# Mutating a minibinder against a bacterial PadR domain

The target was a bacterial transcription regulator PadR N-terminal domain-containing protein.

Target sequence: MAPPERERSPLAHMRRGLIEFCVLTLLSGRDRYAVELVQVLARHDLIAGEGTIYPLLSRLRKQGLVTTAWQESQTGPPRRYYGLTSDGVGALARFSSDWAALSGSVDEIIRGKGDIA

Starting binder sequence: NIIIKYYRVFEEVFEEQEEEEDESEESIYDLEDKLQEAIHELGKEQGLDSNITQYLTFFFYKAFKRNRKEGKKDLKYYLYYFFKFL

Predicted starting complex, target first:
């Protein structure tokens, strides 16, 4: 019972922890619906498909980080759109700061600068 | 029968809603979350494309928003005709 290939890589746990941040980032520019989010995340190999996005979006809504509303479409089905709440904007800002610090430190160590002591 | 399978999704969601009595402030959004997940999973199982499952999700949402008895009638009507012409 092997997990998906992505789950076995050294990056699998990091991807799962970062996917929520990526979703909040994508919503920071404009409201989006689930298929739209999946299309972007799948291009970056961050998500396998729609089945993964819906539990994640539900979790973000229950945490108060996103809100939702139905919007009509002129050419297709109505869509359930997601947008950031004020708490979501705050969470994104905090994560962006923490990520910048973490990724900078990790990059320094990986590229040899961490050995300068 | 695909119509019966989708009708079962509706009943399961309404049963869960009734078990969460007195949780009115978030109960509607929780229902929408559950509908989205259940309808997507069944649509994938049945090989339906994304547009069809989105229309179904919206139909379930509209049926729920009316009231539980009338919404169930509306959904039965929509499912019957939707899949009859599919």

All structures were generated by modelling, and their effects on binding were predicted rather than measured.

## Trial 1

With proline in place of Asp30 and valine in place of Phe58, the binder was predicted to bind far less strongly than the starting design, the current lead. Asp30, in helix 2, had formed a salt bridge with target Arg61, while Phe58, in helix 3, had rested against target Trp70 and Pro78. The variant could not be docked reliably. Proline disrupts helices and valine offers less surface, so either could have been responsible.

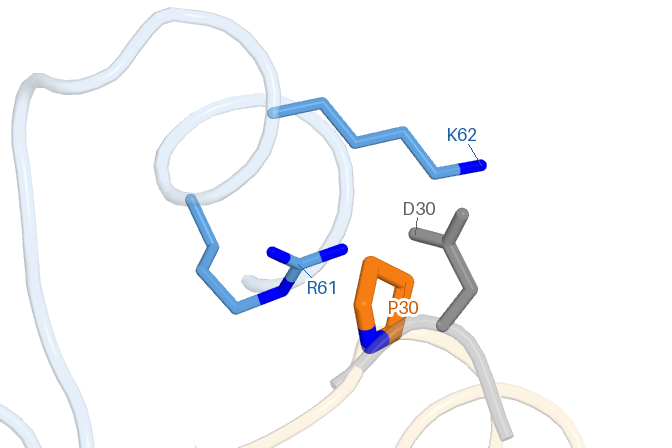
Proline in place of Asp30, overlaid on the earlier pose near target Arg61 and Lys62, with the old side chain gray, the new one orange and target residues blue. Each close-up shows one of several predicted models, with close polar atoms joined by dashes; a bond that most other predictions lack is treated as absent in the text.

## Trial 2

Glutamate in place of Gln36 left the predicted interaction essentially undisturbed, and the lead stayed. This helix 2 position kept its packing against target Tyr54 and hydrogen bond to Tyr82, and added a salt bridge to Arg80. Hydrogen bonds from binder His40 and Ser50 to target Gly51 and Glu50 disappeared, perhaps offsetting the gain.

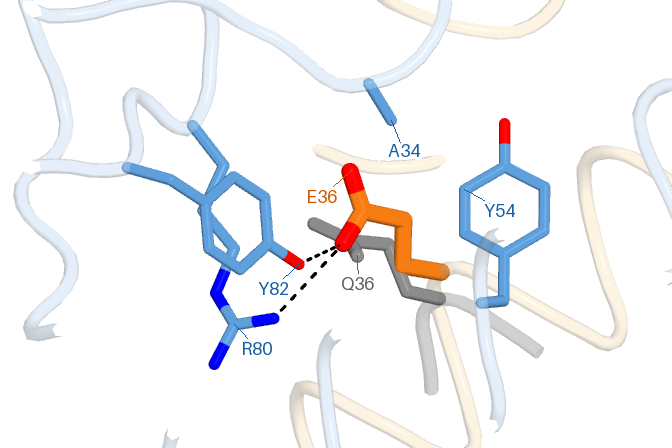
Glutamate in place of Gln36, with target Tyr54, Arg80 and Tyr82.

## Trial 3

Phenylalanine in place of Glu32, together with asparagine in place of Asp33, appeared very unfavorable to predicted binding. Both helix 2 acids had paired with target Arg80, and Asp33 had also engaged Arg61 and Ser58. No dependable pose emerged, plausibly because the binder had lost neighboring negative charges facing an arginine-rich surface.

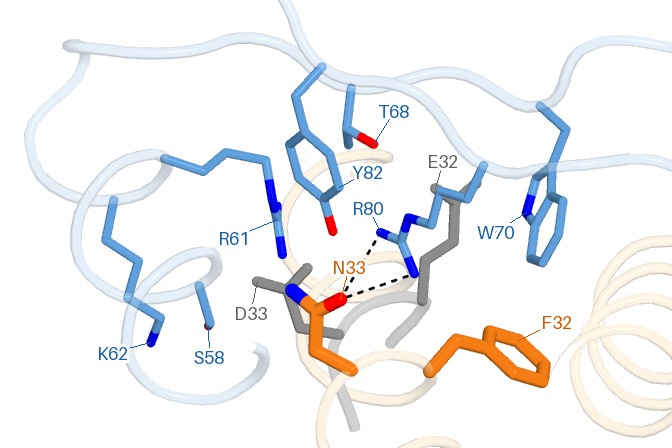
Phenylalanine in place of Glu32 and asparagine in place of Asp33, with target Ser58, Arg61 and Arg80.

## Trial 4

The form with aspartate in place of His40 and glutamine in place of Asn51 performed far worse than the current lead in the predictions. His40, in helix 2, had touched target Glu50, Gly51 and Tyr54. Asn51, in helix 3, had met target Pro77 and hydrogen-bonded to Arg79. The new placement was uncertain, though an aspartate so near target Glu50 might have been repelled.

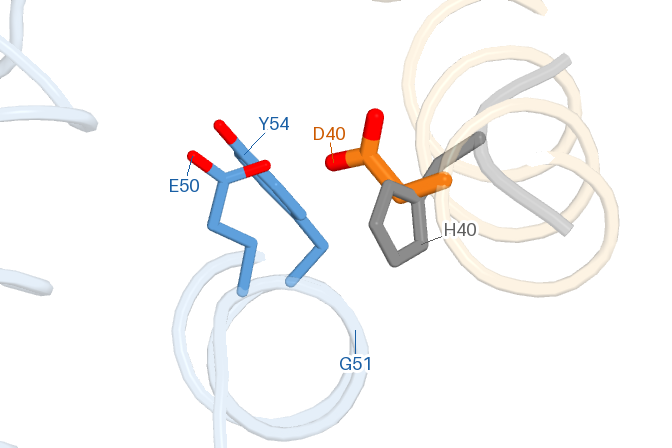
Aspartate in place of His40, with target Glu50, Gly51 and Tyr54.

## Trial 5

Tyrosine in place of Phe58 was probably a neutral change for predicted binding, and was not kept. The new ring lay against target Trp70 and Pro78 as the old one had, suggesting that the aromatic surface mattered and the hydroxyl added little.

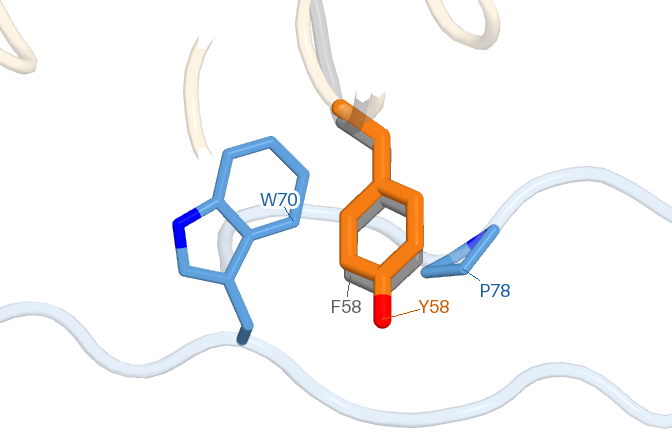
Tyrosine in place of Phe58, with target Trp70 and Pro78.

## Trial 6

The variant with glutamine in place of Glu26 and valine in place of Ser50 seemed, by prediction, to bind less strongly than the current lead. The mutations removed the helix 2 charge that had paired with target Arg61 and the helix 3 hydroxyl that had bonded to target Glu50. Without a trustworthy pose, neither loss could be singled out.

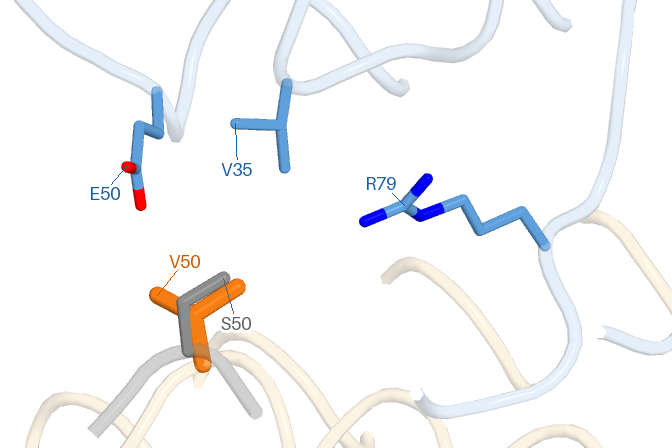
Valine in place of Ser50, with target Val35, Glu50 and Arg79.

## Trial 7

With alanine in place of Glu26 and histidine in place of Glu37, the predicted interaction was undermined. Glu26 could no longer supply its salt bridge to target Arg61, and a ring replaced the flexible helix 2 side chain that had lain against target Tyr54 and Pro55. The binding geometry was unresolved. The shared loss of Glu26 in this trial and the previous one hinted that its charge was useful.

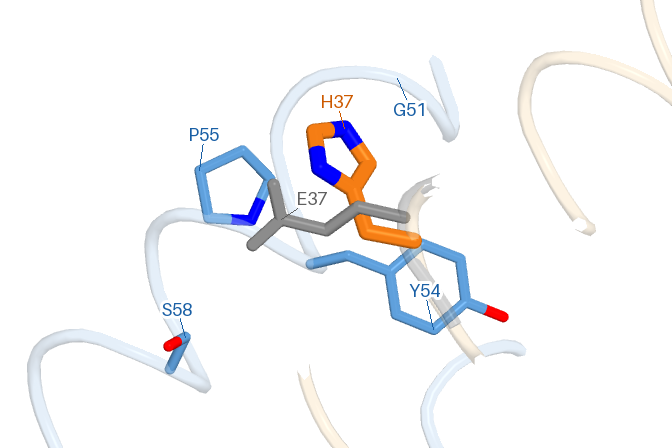
Histidine in place of Glu37, with target Tyr54 and Pro55.

## Trial 8

Glutamine in place of Tyr29, combined with glutamate in place of Gln36, appeared favorable to predicted binding, and this variant became the current lead. At position 29 in helix 2, glutamine kept the contact with target Arg61 but gave up packing against Thr68. Glu36 again paired with target Arg80, and binder His40 gained a hydrogen bond to target Tyr54. Since Glu36 alone had been neutral, the improvement likely came from Gln29 or the combination. A slimmer, flexible residue may have fitted better beside the arginine.

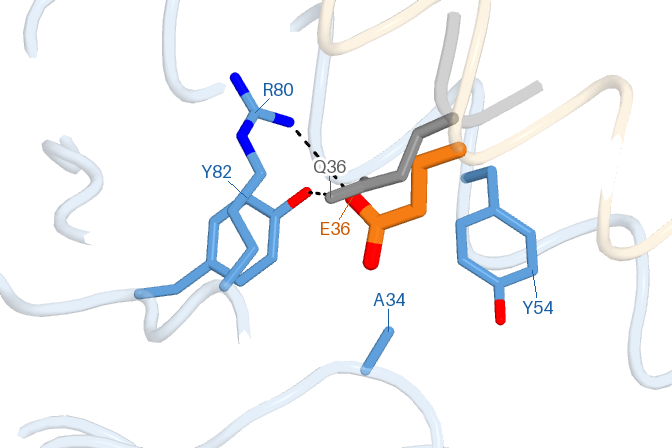
Glutamate in place of Gln36, with target Ala34, Tyr54, Arg80 and Tyr82.

## Trial 9

The form carrying asparagine in place of Gln29, phenylalanine in place of Gln54 and phenylalanine in place of Tyr61 performed far worse than the current lead in the predictions. Gln29 had reached target Arg61. In helix 3, Gln54 had touched target Tyr33 and hydrogen-bonded to Arg79, while Tyr61 had leaned on target Trp70. No reliable complex resulted. Losing the Gln54 amide was one possible cause among several.

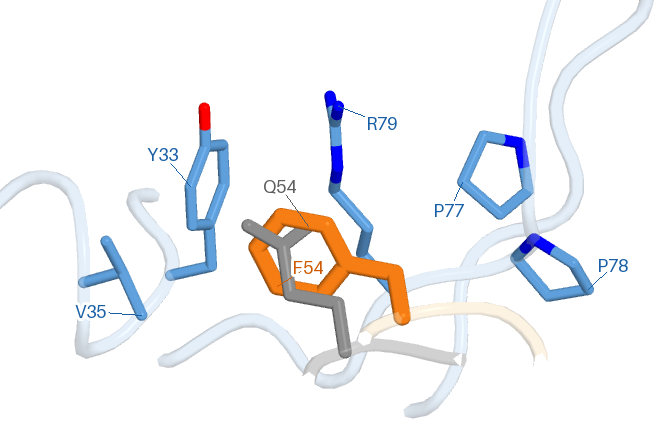
Phenylalanine in place of Gln54, with target Tyr33, Pro77 and Arg79.

## Trial 10

Glutamate in place of Asp33 probably made a worse binder, according to the predictions. The longer acid kept the salt bridge to target Arg61 and gained a hydrogen bond to Tyr82, but lost the links to the Ser58 hydroxyl and Arg80. Binder Glu26 and Glu36 also lost their bonds to target Arg61 and Tyr82, respectively. Because the charge was unchanged, aspartate's shorter reach seemed to be what suited this site.

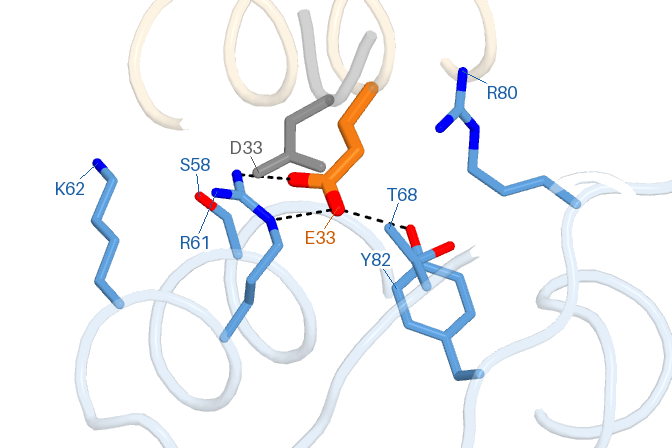
Glutamate in place of Asp33, with target Ser58, Arg61, Arg80 and Tyr82.

## Trial 11

The variant with arginine in place of Tyr61 was predicted to bind about as strongly as the current lead, which was retained. Arginine still lay against target Trp70, so an aromatic ring seemed dispensable here. New hydrogen bonds from binder Gln29 to target Arg80 and from binder Glu32 to target Trp70 brought no clear benefit.

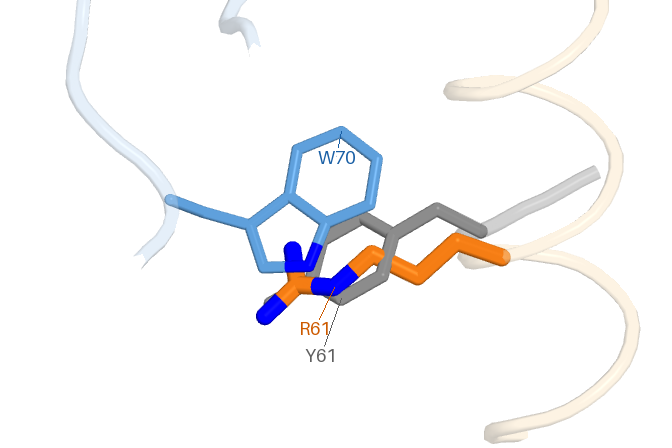
Arginine in place of Tyr61, with target Trp70.

## Trial 12

Phenylalanine in place of Tyr55 weakened the predicted interaction. This helix 3 tyrosine had covered Gly76 and Pro77 in a target loop, whereas phenylalanine touched only Pro77. The hydroxyl apparently extended the side chain to the glycine, where exposed backbone could offer a polar partner.

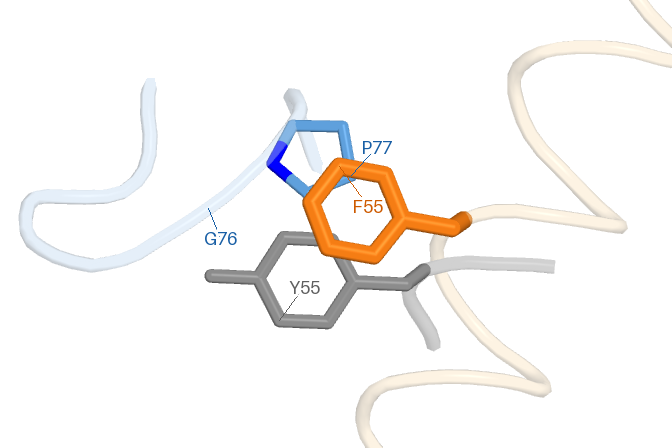
Phenylalanine in place of Tyr55, with target Gly76 and Pro77.

## Trial 13

Tyrosine in place of Glu26, serine in place of Gln29 and leucine in place of Tyr55 together appeared very unfavorable to predicted binding. Ser29 still touched target Arg61, but Tyr26 lost the salt bridge to it and found no lasting partner. Leu55, like phenylalanine before it, met target Pro77 and missed Gly76. Both losses echoed earlier trials, though their shares could not be separated.

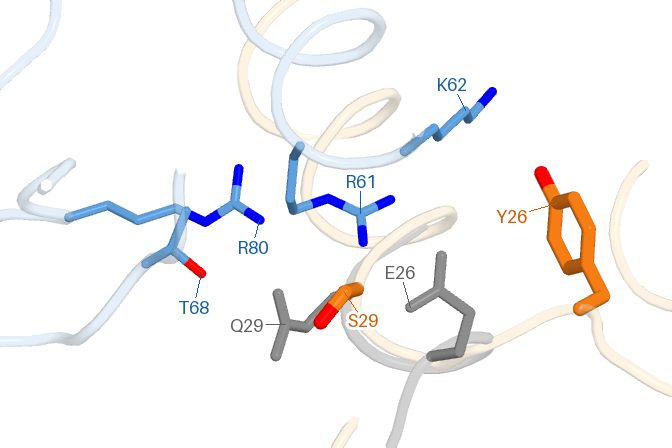
Tyrosine in place of Glu26 and serine in place of Gln29, with target Arg61, Thr68 and Arg80.

## Trial 14

The form with glutamate in place of Thr57 performed better than the current lead in the predictions and replaced it. Both residues packed from helix 3 against target Trp70. Binder Gln29 gained a hydrogen bond to target Arg80, but that had also appeared in neutral trial 11, so the contacts did not fully explain the result. Glutamate's greater helix preference, or its charge near a basic surface, may have helped.

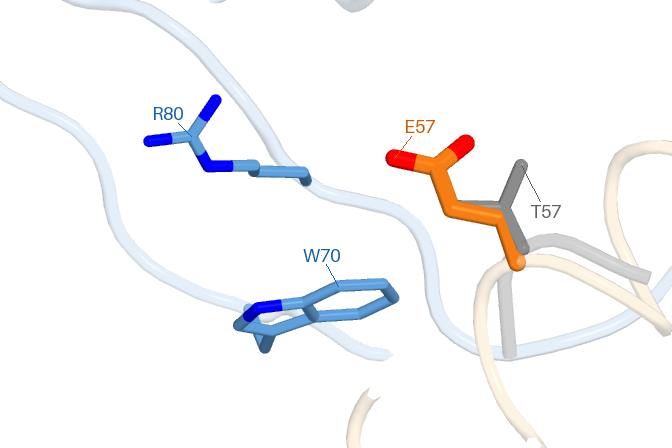
Glutamate in place of Thr57, with target Trp70 and Arg80.

## Trial 15

Aspartate in place of Glu37 with asparagine in place of Glu41 probably made a much worse binder, by prediction. The shorter Asp37 kept target Tyr54 but lost Pro55, while position 41 only grazed target Gly51 before and after. Binder Gln29 traded its hydrogen bonds to target Thr68 and Arg80 for one to Arg61. Both new residues favor helices less than glutamate does, so helix 2 may also have been destabilized.

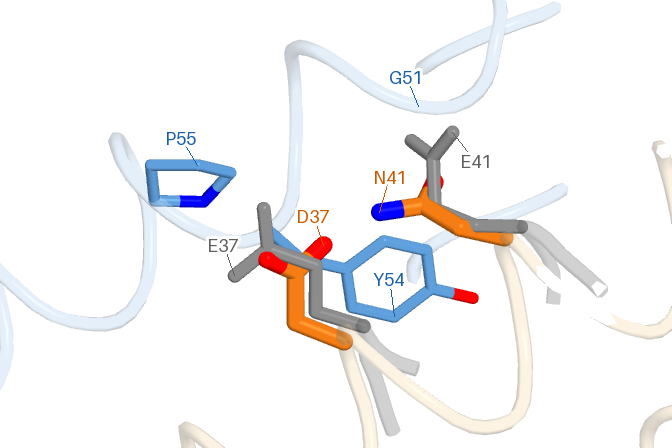
Aspartate in place of Glu37 and asparagine in place of Glu41, with target Gly51, Tyr54 and Pro55.

## Trial 16

The variant with valine in place of Glu32 was predicted to bind less strongly than the current lead. Valine still touched target Arg80 but could not keep the salt bridge to it or the hydrogen bond to Trp70. Binder Gln29 and Glu37 also slipped off target Arg61 and Pro55, despite new contacts at binder Lys44 and Asn51. Lost polar bonds or an awkward β-branched residue within the helix could have been responsible.

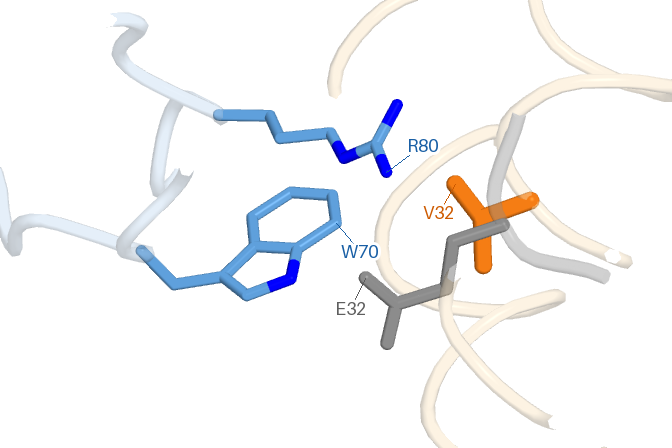
Valine in place of Glu32, with target Trp70 and Arg80.

## Trial 17

With serine in place of Asp33, glutamine in place of Glu41 and phenylalanine in place of Lys44, the predicted interaction was severely undermined. No convincing pose was found. Glu41 and Lys44 had only brushed target Gly51 and Glu50, whereas Asp33 had linked Ser58, Arg61 and Arg80, making its loss the likeliest, though unproven, cause.

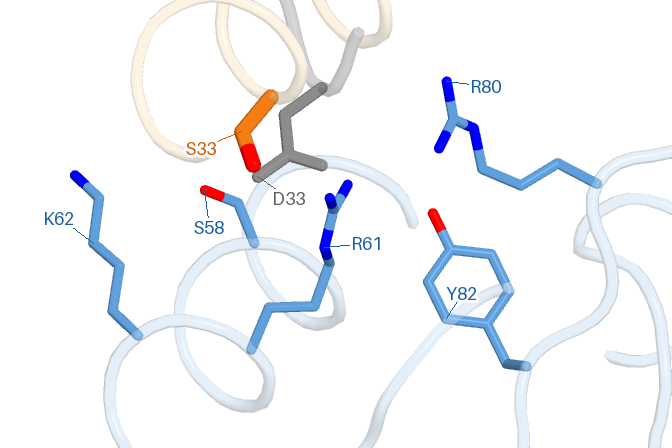
Serine in place of Asp33, with target Ser58, Arg61 and Arg80.

## Trial 18

Aspartate in place of Asn51, together with tryptophan in place of Tyr55, appeared inconsequential for predicted binding, and neither was kept. Asp51 turned a glancing contact with target Arg79 into a salt bridge, and Trp55 covered target Gly76 and Pro77 as tyrosine had. The mutations may each have been neutral or may have offset one another.

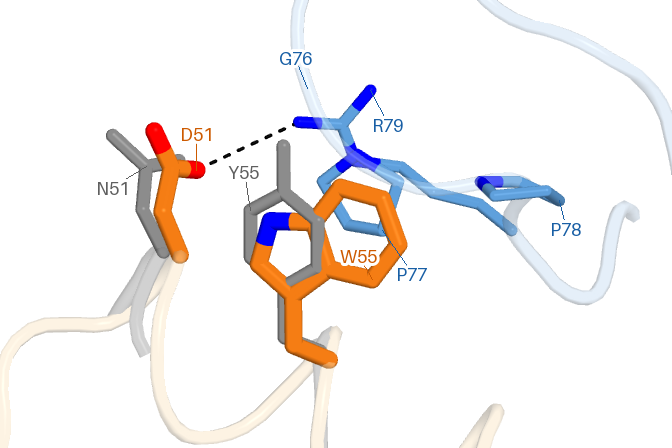
Aspartate in place of Asn51 and tryptophan in place of Tyr55, with target Gly76, Pro77 and Arg79.

## Trial 19

The form with alanine in place of Phe14, asparagine in place of Asp30 and alanine in place of Glu32 performed better than the current lead in the predictions and was adopted. Position 14, in helix 1, had no persistent target contact either way. Asn30 hydrogen-bonded to target Arg61 instead of forming a salt bridge, and Ala32 kept only the packing against Arg80. Binder Ser50 gained contact with target Val35, and binder Asn51 with target Pro77 and Arg79.

The contacts did not clearly explain the gain, and no mutation could be credited alone. Still, the acid at position 32 proved dispensable in this combination, suggesting that valine's shape had been part of its problem.

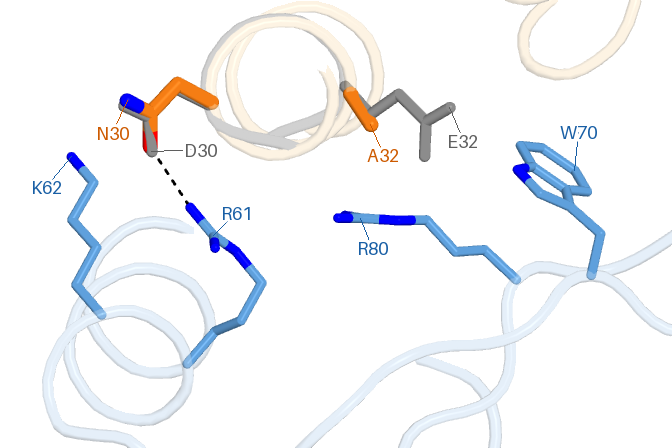
Asparagine in place of Asp30 and alanine in place of Glu32, with target Arg61, Trp70 and Arg80.

## The final design and what the predictions favor

The design from trial 19 was the best overall, with a confidently modelled interface and far better predicted binding than the start. It carried forward Ala14, Gln29, Asn30, Ala32, Glu36 and Glu57.

Final binder sequence: NIIIKYYRVFEEVAEEQEEEEDESEESIQNLADKLEEAIHELGKEQGLDSNITQYLEFFFYKAFKRNRKEGKKDLKYYLYYFFKFL

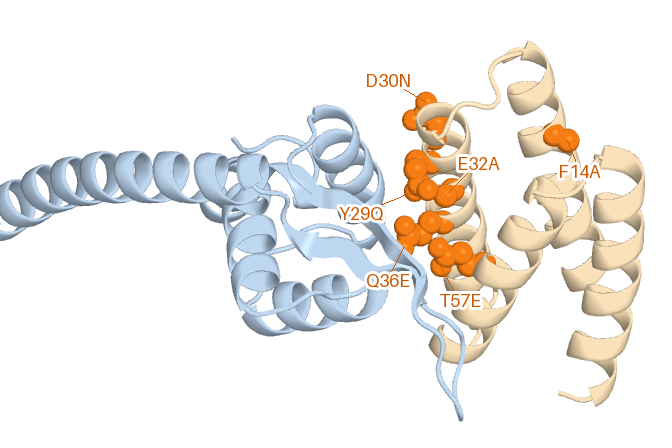
The final complex, with the target pale blue, the binder pale orange and side chains that differ from the start as orange spheres.

Along binder helix 2, the predictions favored well-placed acids facing target Arg61 and Arg80. Asp33 bridged both and bonded to Ser58, flanked by Glu26 on Arg61 and Glu36 on Arg80 and Tyr82. Not every position needed charge, since neutral Gln29 and Asn30 supplied hydrogen bonds and small Ala32 sufficed. Glu37 was long enough to span target Tyr54 and Pro55, with binder His40 also against Tyr54.

Along helix 3, they favored an aromatic at position 58 against target Trp70 and Pro78, and glutamate over threonine at 57. Position 61 accepted tyrosine or arginine. Position 55 seemed to need a large ring with a polar group, and in the final model Tyr55 hydrogen-bonded to the target's Gly76 backbone. The amides of binder Asn51 and Gln54 held target Arg79.

The predictions argued most directly against lengthening Asp33, removing the Tyr55 hydroxyl or putting valine at 32. Combined mutations also cautioned against neutralizing Glu26 or Asp33, shortening Glu37, placing proline in helix 2 or setting an acid beside target Glu50.